# Fitting an antibody Fv to isomaltosyltransferase

A lone tryptophan, carried on a loop, distinguished a largely polar site on isomaltosyltransferase (CtsY) from Sporosarcina globispora, the target of this antibody Fv design.

Target sequence, possibly a single domain of the enzyme: VEYEAEFGVQSGVSTNTNHAGYTGTGFVDGFETLGDNVAFDVSVKAAGTYTMKVRYSSGAGNGSRAIYVNNTKVTDLALPQTTSWDTWGTATFSVSLSTGLNTVKVSYDGTSSLGINFDNIAIV

Starting Fv: VH: QVQLQESGPGLVKPSETLSLTCTVSGFSISSYYVHWVRQAPGKGLEWLGVIWSSGRTDYNTPFTSRLTISVDTSKNQFSLKLSSVTAADTAVYYCAREWRGYSYGPFDYWGQGTLVTVSS VL: EIVLTQSPDFQSVTPKEKVTITCRASQSIGSNIHWYQQKPDQSPKLLIKKASQSISGIPSRFSGSGSGTDFTLTINSLEAEDAATYYCHQSYKWPLTFGQGTKLEIK

In silico complex, binder last:
């Protein structure tokens, strides 16, 4: 299941279209202040370990974003440099989710780095 | 205090290479992107290029064959070299810091600018 | 390349009046426009980002509006210190470009 960043709940960030190759109607940029984030309501039928995929662009270098599940930080996800701002990468990690609704956030916090263009997440 | 300061020779002969440095303080070079912009006397602003934190550069199309932008992180310095200059390259040259979190600006802090005159 | 056309090129204005400056993009750029003030012999200073977003330390009399191709910078109650040249800047597409400038002078 894919969740477009521009349709997530945006705090301190905004939707933009100034780089090609995004899915949906745009991507999210503007991670400039600690606590800026996009949040998603992710519902799963069974508690367990899922694969989370983050589609992003990081044209300036190796970046990172913090991932929160139900208000608990679960990782600082590495977002390796992409060859340009019009090139998109996918970063993948394992995430534990509870049965039913989970709030998943992609956040700029004290350990995050660089400007990142954030396109979507997928839970598989 | 965020500061950017351009320096270099004020006079360059035609066909030679214009060489400038931008010395920065008050912020980490690894966390921000610095662009070069110039302004011919009595004219508007012209974007020249940027060096990203990875070392990759993007240059405005007319300058791709003549422009080199580099960084020396140990000195907190960005450098601009423009080869084969003509009178059309006479301008005030600025370095400018990109607002964090964006890929193309805006520019929140600018250096004072340095005038370079190309004359025989 | 995206051309930004400002209007007017020049305006002589009276203190306390409302001033508007326009910037038109040659194609739609969303809200990817920024405004700068440049006083004589000084470097540009950022006033407004992303068409309408305020900048800390900039007087509230400066505001921006618009999206797509048509953008406006408004100075609601002009002060003498606002005499300067104003530039719009698009960050939508490489190469980054600026408008030609609008010079404001005080009557």
């Amino acid at each position: 299941v894919e969740y477009e960043a521009e349709f997530g709940v945006q705090s301190g960030v905004s939707t933009n279209t100034n780089h090609a190759g995004y899915t949906g109607t745009g991507f999210v940029d503007g991670f400039e202040t600690l606590g800026d984030n996009v949040a998603f309501d992710v519902s799963v039928k069974a508690a367990g370990t899922y694969t989370m995929k983050v589609r992003y662009s990081s044209g300036a270098g190796n970046g990172s974003r913090a991932i929160y599940v139900n208000n608990t930080k679960v990782t600082d996800l590495a977002l390796p440099q992409t060859t340009s701002w019009d090139t998109w990468g996918t970063a993948t990690f394992s995430v534990s989710l509870s049965t039913g609704l989970n709030t998943v956030k992609v956040s700029y916090d004290g350990t995050s780095s660089l400007g990142i263009n954030f396109d979507n997440i997928a839970i598989v | 205090q965020v500061q950017l300061q351009e320096s270099g020779p004020g006079l360059v002969k035609p066909s030679e290479t214009l060489s400038l440095t931008c010395t920065v303080s008050g912020f980490s070079i690894s966390s921000y992107y610095v662009h070069w912009v110039r302004q011919a006397p009595g004219k508007g602003l012209e974007w020249l290029g940027v060096i990203w934190s990875s070392g990759r550069t993007d240059y405005n199309t007319p300058f791709t064959s003549r422009l080199t932008i580099s960084v020396d992180t140990s000195k907190n310095q960005f450098s601009l070299k423009l080869s084969s200059v003509t009178a059309a390259d006479t301008a005030v040259y600025y370095c400018a810091r990109e607002w964090r979190g964006y890929s193309y600006g805006p520019f929140d802090y600018w250096g004072q600018g340095t005038l370079v005159t190309v004359s025989s | 390349e995206i051309v930004l056309t400002q209007s007017p090129d020049f305006q002589s204005v009276t203190p306390k009046e409302k001033v508007t400056i326009t910037c038109r993009a040659s194609q739609s750029i969303g809200s990817n426009i920024h405004w700068y003030q440049q006083k004589p012999d000084q470097s540009p200073k950022l006033l407004i980002k992303k068409a309408s977003q305020s900048i800390s330390g900039i007087p509230s009399r400066f505001s921006g509006s618009g999206s797509g191709t048509d953008f406006t910078l408004t100075i609601n109650s002009l002060e003498a210190e606002d005499a300067a040249t104003y530039y719009c800047h698009q960050s939508y597409k490489w190469p980054l470009t600026f408008g030609q400038g609008t010079k404001l002078e005080i009557k």

All structures were modelled, and every statement about binding is a prediction drawn from them, not a measurement. Binder residues carry H: or L: for the heavy or light chain, target residues have no prefix, and numbering is sequential along each chain. A script chose the mutations, and each candidate was compared with the reference, the best design up to that point.

## CDR-H3 and the surrounding loops

The first candidate, H:R100Y/L:K50R, was predicted to bind far more tightly than the starting Fv and became the reference. The start had no reliable placement on the target. Now H:Y100 lay against E32, Y108 and L114, hydrogen bonding to Y108 and the L114 backbone, while L:R50 in CDR-L2 made a hydrogen bond to S14 and a salt bridge to D29. Tyrosine plausibly suited a patch offering both nonpolar surface and polar partners, and arginine's broad guanidinium group could span neighbouring residues. Their separate contributions were not resolved.

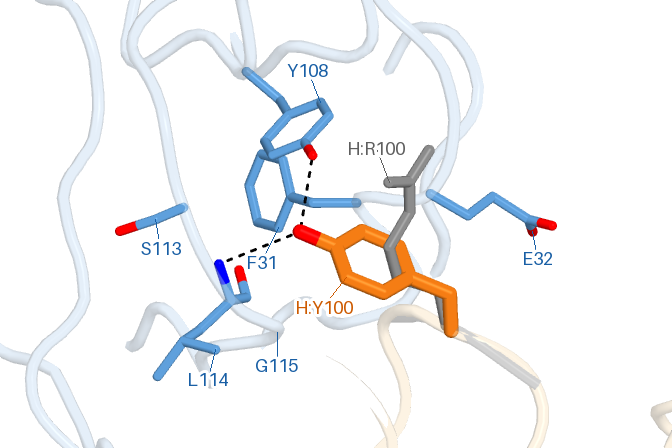
H:R100Y among F31, E32, Y108, S113, L114 and G115, with the old side chain gray, the new one orange and target residues blue. Here and below, any dashes link polar atoms that lie close in one sampled model; the text follows the consensus of the predictions, so the two can differ.

With H:S53M/H:S103M/L:N32I/L:R50E, predicted affinity decreased sharply, and the model no longer settled on a pose. In the reference, H:S103 had rested on W85 and hydrogen bonded to N18, H19 and N117, while H:S53 had bonded to the A60 backbone and L:N32 to N16. Methionine may have crowded the serine's niche, isoleucine lacked a polar side chain, and L:E50 would have faced the like charge of D29. Any of these could have contributed.

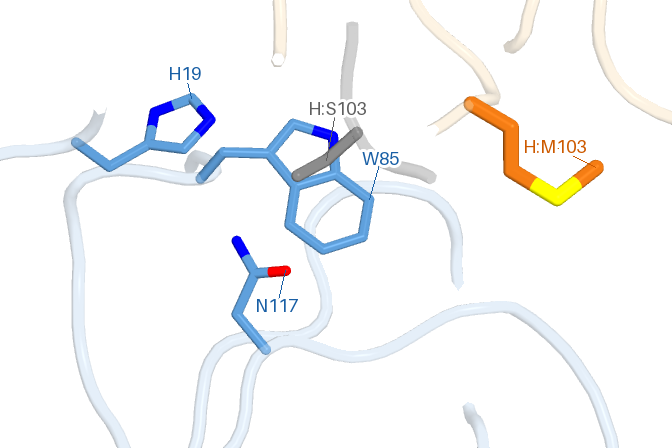
H:S103M beside H19, W85 and N117.

H:W52M/H:S103V/L:Y92E was predicted to be strongly deleterious. No dependable complex emerged. The mutations removed aromatic rings that had lain against A60 and W85 (H:W52) and against N18 (L:Y92), and replaced the serine with a branched, nonpolar residue. Lost packing and lost hydrogen bonds were both plausible causes.

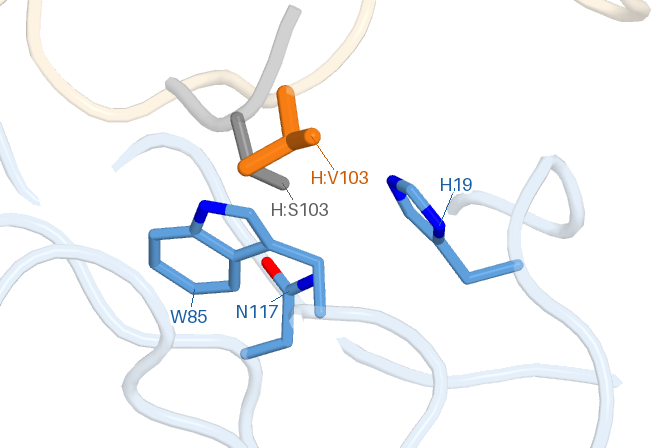
H:S103V with H19, W85 and N117.

## CDR-H2 and the light-chain edge

For H:S30T/H:S53T/L:N32D/L:I33L, predicted binding was slightly improved, and all four mutations were carried forward. H:T53 reached the A60 backbone through its side chain, where serine had used its own backbone. H:T30 still only grazed L114, L:D32 kept the hydrogen bond to N16, and L:L33 stayed off the target. Such conservative changes were consistent with a small gain, though none could be singled out.

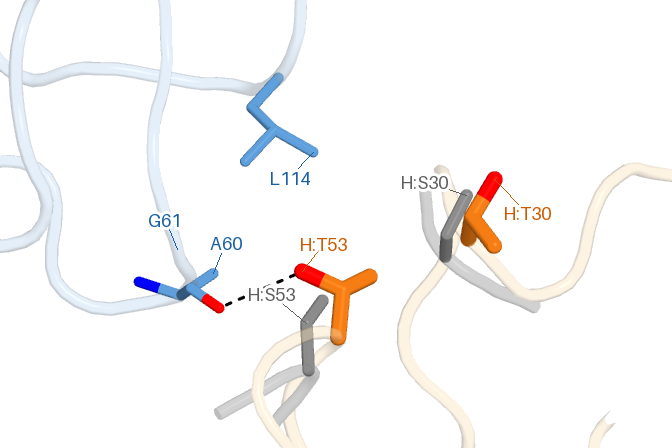
H:S53T and H:S30T with A60, G61 and L114.

L:K93S/L:W94R left predicted binding essentially unchanged, so the reference stood. Neither CDR-L3 position made a lasting contact with the target before or after, which may explain why such large chemical changes were tolerated.

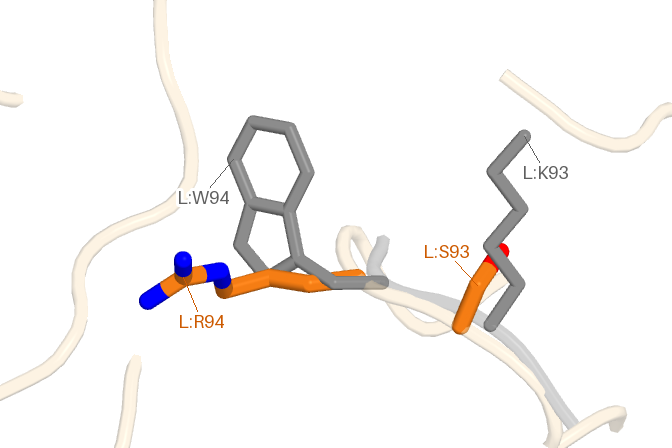
L:K93S/L:W94R, with no target residue near enough to draw.

The candidate H:S54Y/H:W99R/H:S103N/L:Y92L was predicted to bind far more weakly. It could not be placed with confidence, and every mutated residue had held a contact. H:S54 had hydrogen bonded to Q81 and the A60 backbone, H:W99 had both touched and bonded to E32, H:S103 had sat by H19 and W85, and L:Y92 had covered T17 and N18. Enlarging the serines while removing aromatic side chains probably disturbed the fit in several places.

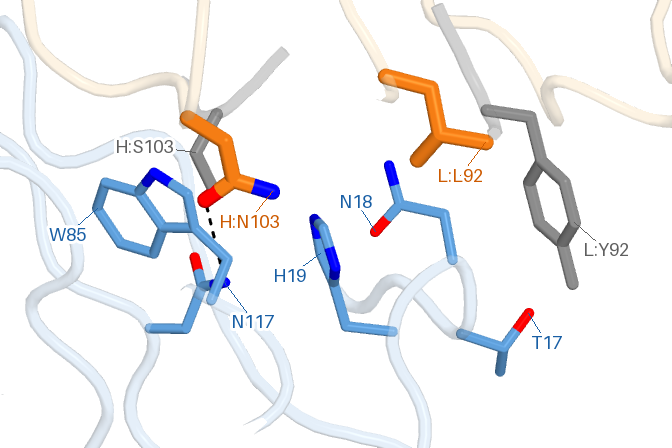
H:S103N and L:Y92L with T17, N18, H19, W85 and N117.

Predicted binding was reduced by H:S54E/L:D32N/L:L33I, and the candidate was dropped. H:E54 engaged Q81 but gave up serine's bonds to the A60 backbone, and the backbone of H:S103 lost its bond to N18. The restored L:N32 still bonded to N16 and also leaned on N18, while L:I33 made no contact. A short side chain at H:54 may have let CDR-H2 approach A60 closely, although the light-chain reversions prevented a clean attribution.

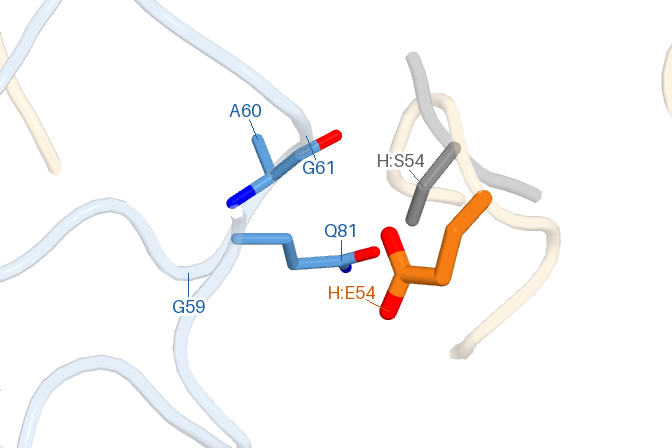
H:S54E beside G59, A60, G61 and Q81.

Predicted affinity increased with H:R56Q/L:D32N/L:K93S/L:W94R, which became the reference. H:Q56 bonded to Q81 where arginine had reached the G59 backbone, L:N32 added packing against N18, and L:R94 came just within reach of the acidic D86. The backbone bond to N18 passed from H:S103 to H:Y104, and H:S103 lost its bond to N117. Because the CDR-L3 pair had been neutral earlier, the gain seemed to involve the other mutations or the combination.

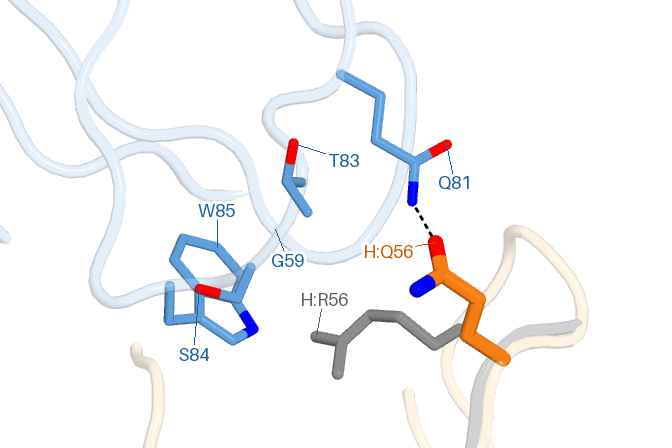
H:R56Q with G59, Q81, T83, S84 and W85.

H:S31H/L:S93R/L:R94W probably reduced predicted binding and was not kept. Histidine at H:31 skimmed L114 as serine had, L:93 remained out of contact, and L:W94 lost the marginal approach to D86. Removing a positive charge near that aspartate may have mattered, but the contacts offered little explanation.

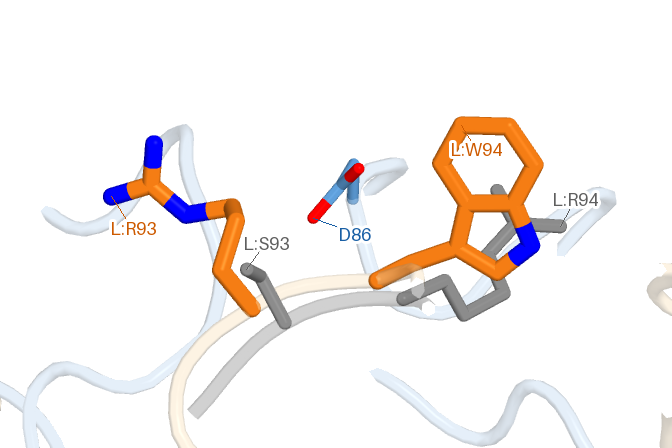
L:S93R/L:R94W near D86.

The single reversion H:Q56R was predicted to be neutral, and the reference kept its glutamine. Arginine exchanged the Q81 hydrogen bond for one to the G59 backbone, and elsewhere L:R50 lost its bond to S14. Either long polar side chain apparently served at H:56, so glutamine was unlikely to have driven the earlier gain.

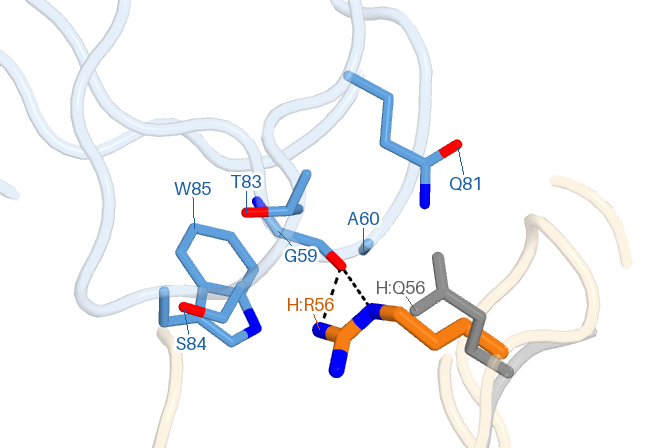
H:Q56R with G59, A60, Q81, T83, S84 and W85.

## The base of CDR-H3 and the surface around W85

With H:Q56R/H:E98Q/H:S103A, predicted affinity probably decreased, leaving the reference in place. H:R56 again reached G59, and H:98 had no stable target contact as either residue. H:A103 fitted against H19 and W85 but lacked the backbone bond that serine had made to H19. H:Y104 lost contacts with N18 and H19, and L:N32 lifted off N18, although L:Y92 gained a backbone bond there. The doubtful loss thus accompanied a rearrangement around N18 and H19.

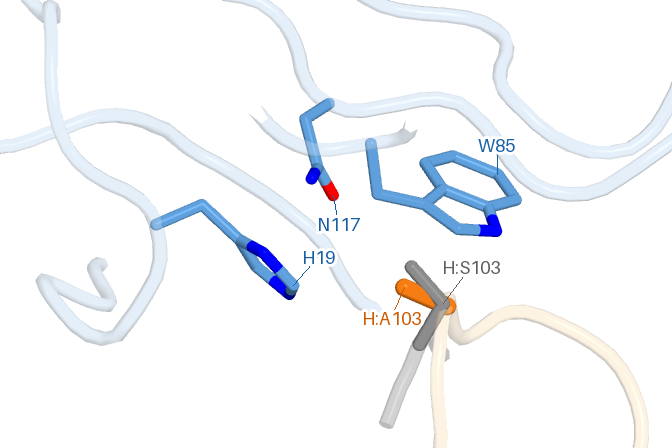
H:S103A against H19, W85 and N117.

H:Q56R/H:E98Q was predicted to bind more tightly and became the reference. H:R56 bonded to the G59 backbone, H:S103 packed against H19, and L:Y92 gained packing and a hydrogen bond at T17. Backbone bonds from H:S103 to H19 and H:Y104 to N18 were lost, as was the packing of L:N32 on N18.

Since H:Q56R alone had been neutral, the gain pointed to H:E98Q, which itself made no steady contact. Removing a negative charge may have eased the approach to an acidic site (D29, E32, D86) or altered the set of CDR-H3. The preceding candidate differed only by H:S103A, so serine was also favored over alanine, perhaps for its hydroxyl.

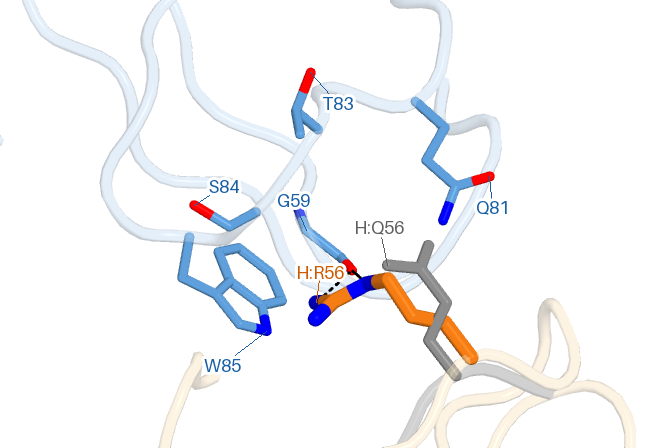
H:Q56R beside G59, Q81, T83, S84 and W85.

Predicted binding was greatly reduced for H:Q98E/L:G30K. Neither position had held a steady contact, yet no convincing pose remained. The restored charge at H:98 may have been costly, and lysine may have strained or crowded CDR-L1 where glycine had fitted.

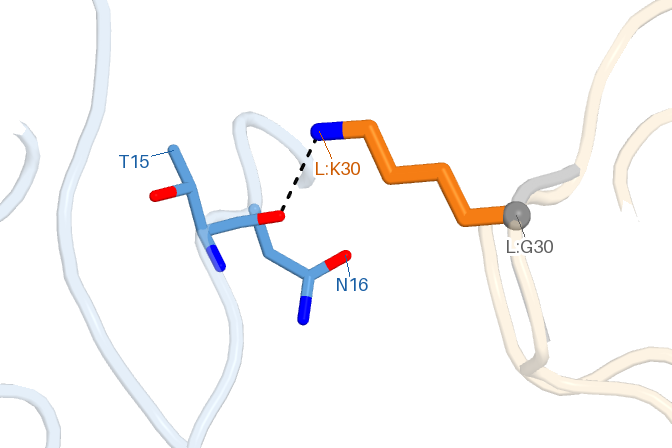
L:G30K near T15 and N16, with the old binder laid onto the new pose.

H:W52A was predicted to be highly deleterious on its own. The indole had lain across A60 and W85, and without it the Fv had no trustworthy placement. Alanine's methyl group could cover little of that surface, suggesting that this packing anchored the complex.

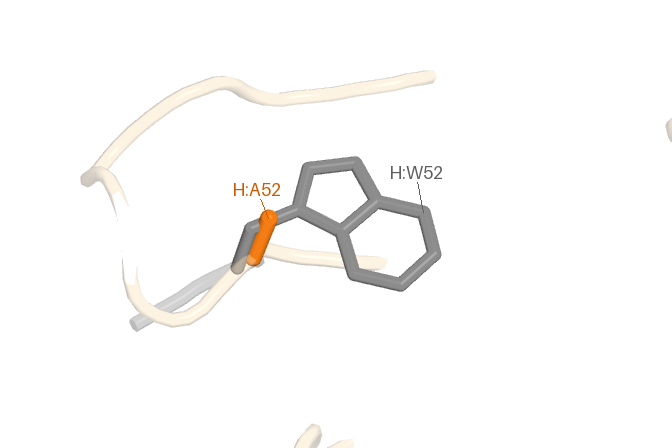
H:W52A, with the old binder laid onto the new pose and no target residue close enough to draw.

H:V34M/H:Q98E caused a large decrease in predicted affinity. Both positions stayed clear of the target, so the effect appeared indirect. The reference's salt bridge from L:R94 to D86 and backbone bond from L:Y92 to N18 disappeared, while H:W99 gained packing on E32 and L:R50 a salt bridge to D29. Glutamate at H:98 again accompanied a loss, although the longer methionine could also have shifted the loops.

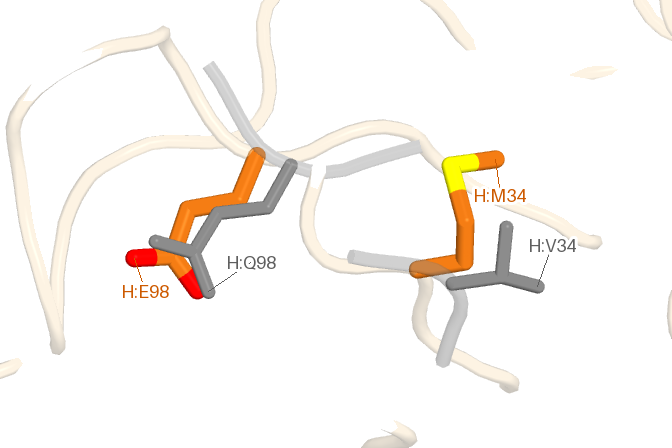
H:V34M/H:Q98E, with no target residue within drawing range.

## The assembled interface

The best design overall was the reference established by H:Q56R/H:E98Q. It differed from the start by H:S30T/H:S53T/H:E98Q/H:R100Y and L:I33L/L:K50R/L:K93S/L:W94R, had a confidently modelled interface, and was predicted to bind far more tightly.

Final Fv: VH: QVQLQESGPGLVKPSETLSLTCTVSGFSITSYYVHWVRQAPGKGLEWLGVIWTSGRTDYNTPFTSRLTISVDTSKNQFSLKLSSVTAADTAVYYCARQWYGYSYGPFDYWGQGTLVTVSS VL: EIVLTQSPDFQSVTPKEKVTITCRASQSIGSNLHWYQQKPDQSPKLLIKRASQSISGIPSRFSGSGSGTDFTLTINSLEAEDAATYYCHQSYSRPLTFGQGTKLEIK

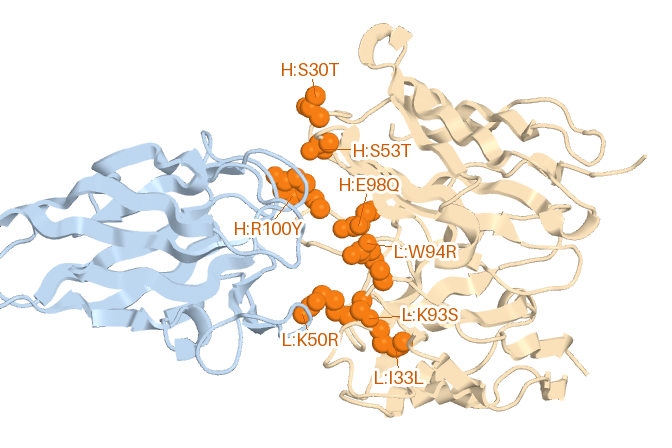
The whole final complex, with the target pale blue, the binder pale orange and side chains that differ from the start as orange spheres.

The predictions favored aromatic packing surrounded by hydrogen bonds. Tryptophan at H:52, against A60 and W85, had the most direct support. Tyrosine at H:100, against E32, Y108 and L114, was favored jointly with arginine at L:50 near S14 and D29. H:W99 and H:Y102 also engaged E32, and L:Y92 covered T17 and N18, though none was tested alone.

Close to the target, the models preferred small hydroxyl side chains: serine at H:103 beside H19 and W85, serine at H:54, and threonine or serine at H:53 along A60. The edges accepted arginine or glutamine at H:56, asparagine or aspartate at L:32, and arginine at L:94 near D86, while neutral glutamine was preferred behind the interface at H:98. The predictions argued against truncating H:W52, replacing H:S103 or restoring the acid at H:98 and, less certainly, against glutamate at L:50 or H:54 and added bulk at H:34 or L:30.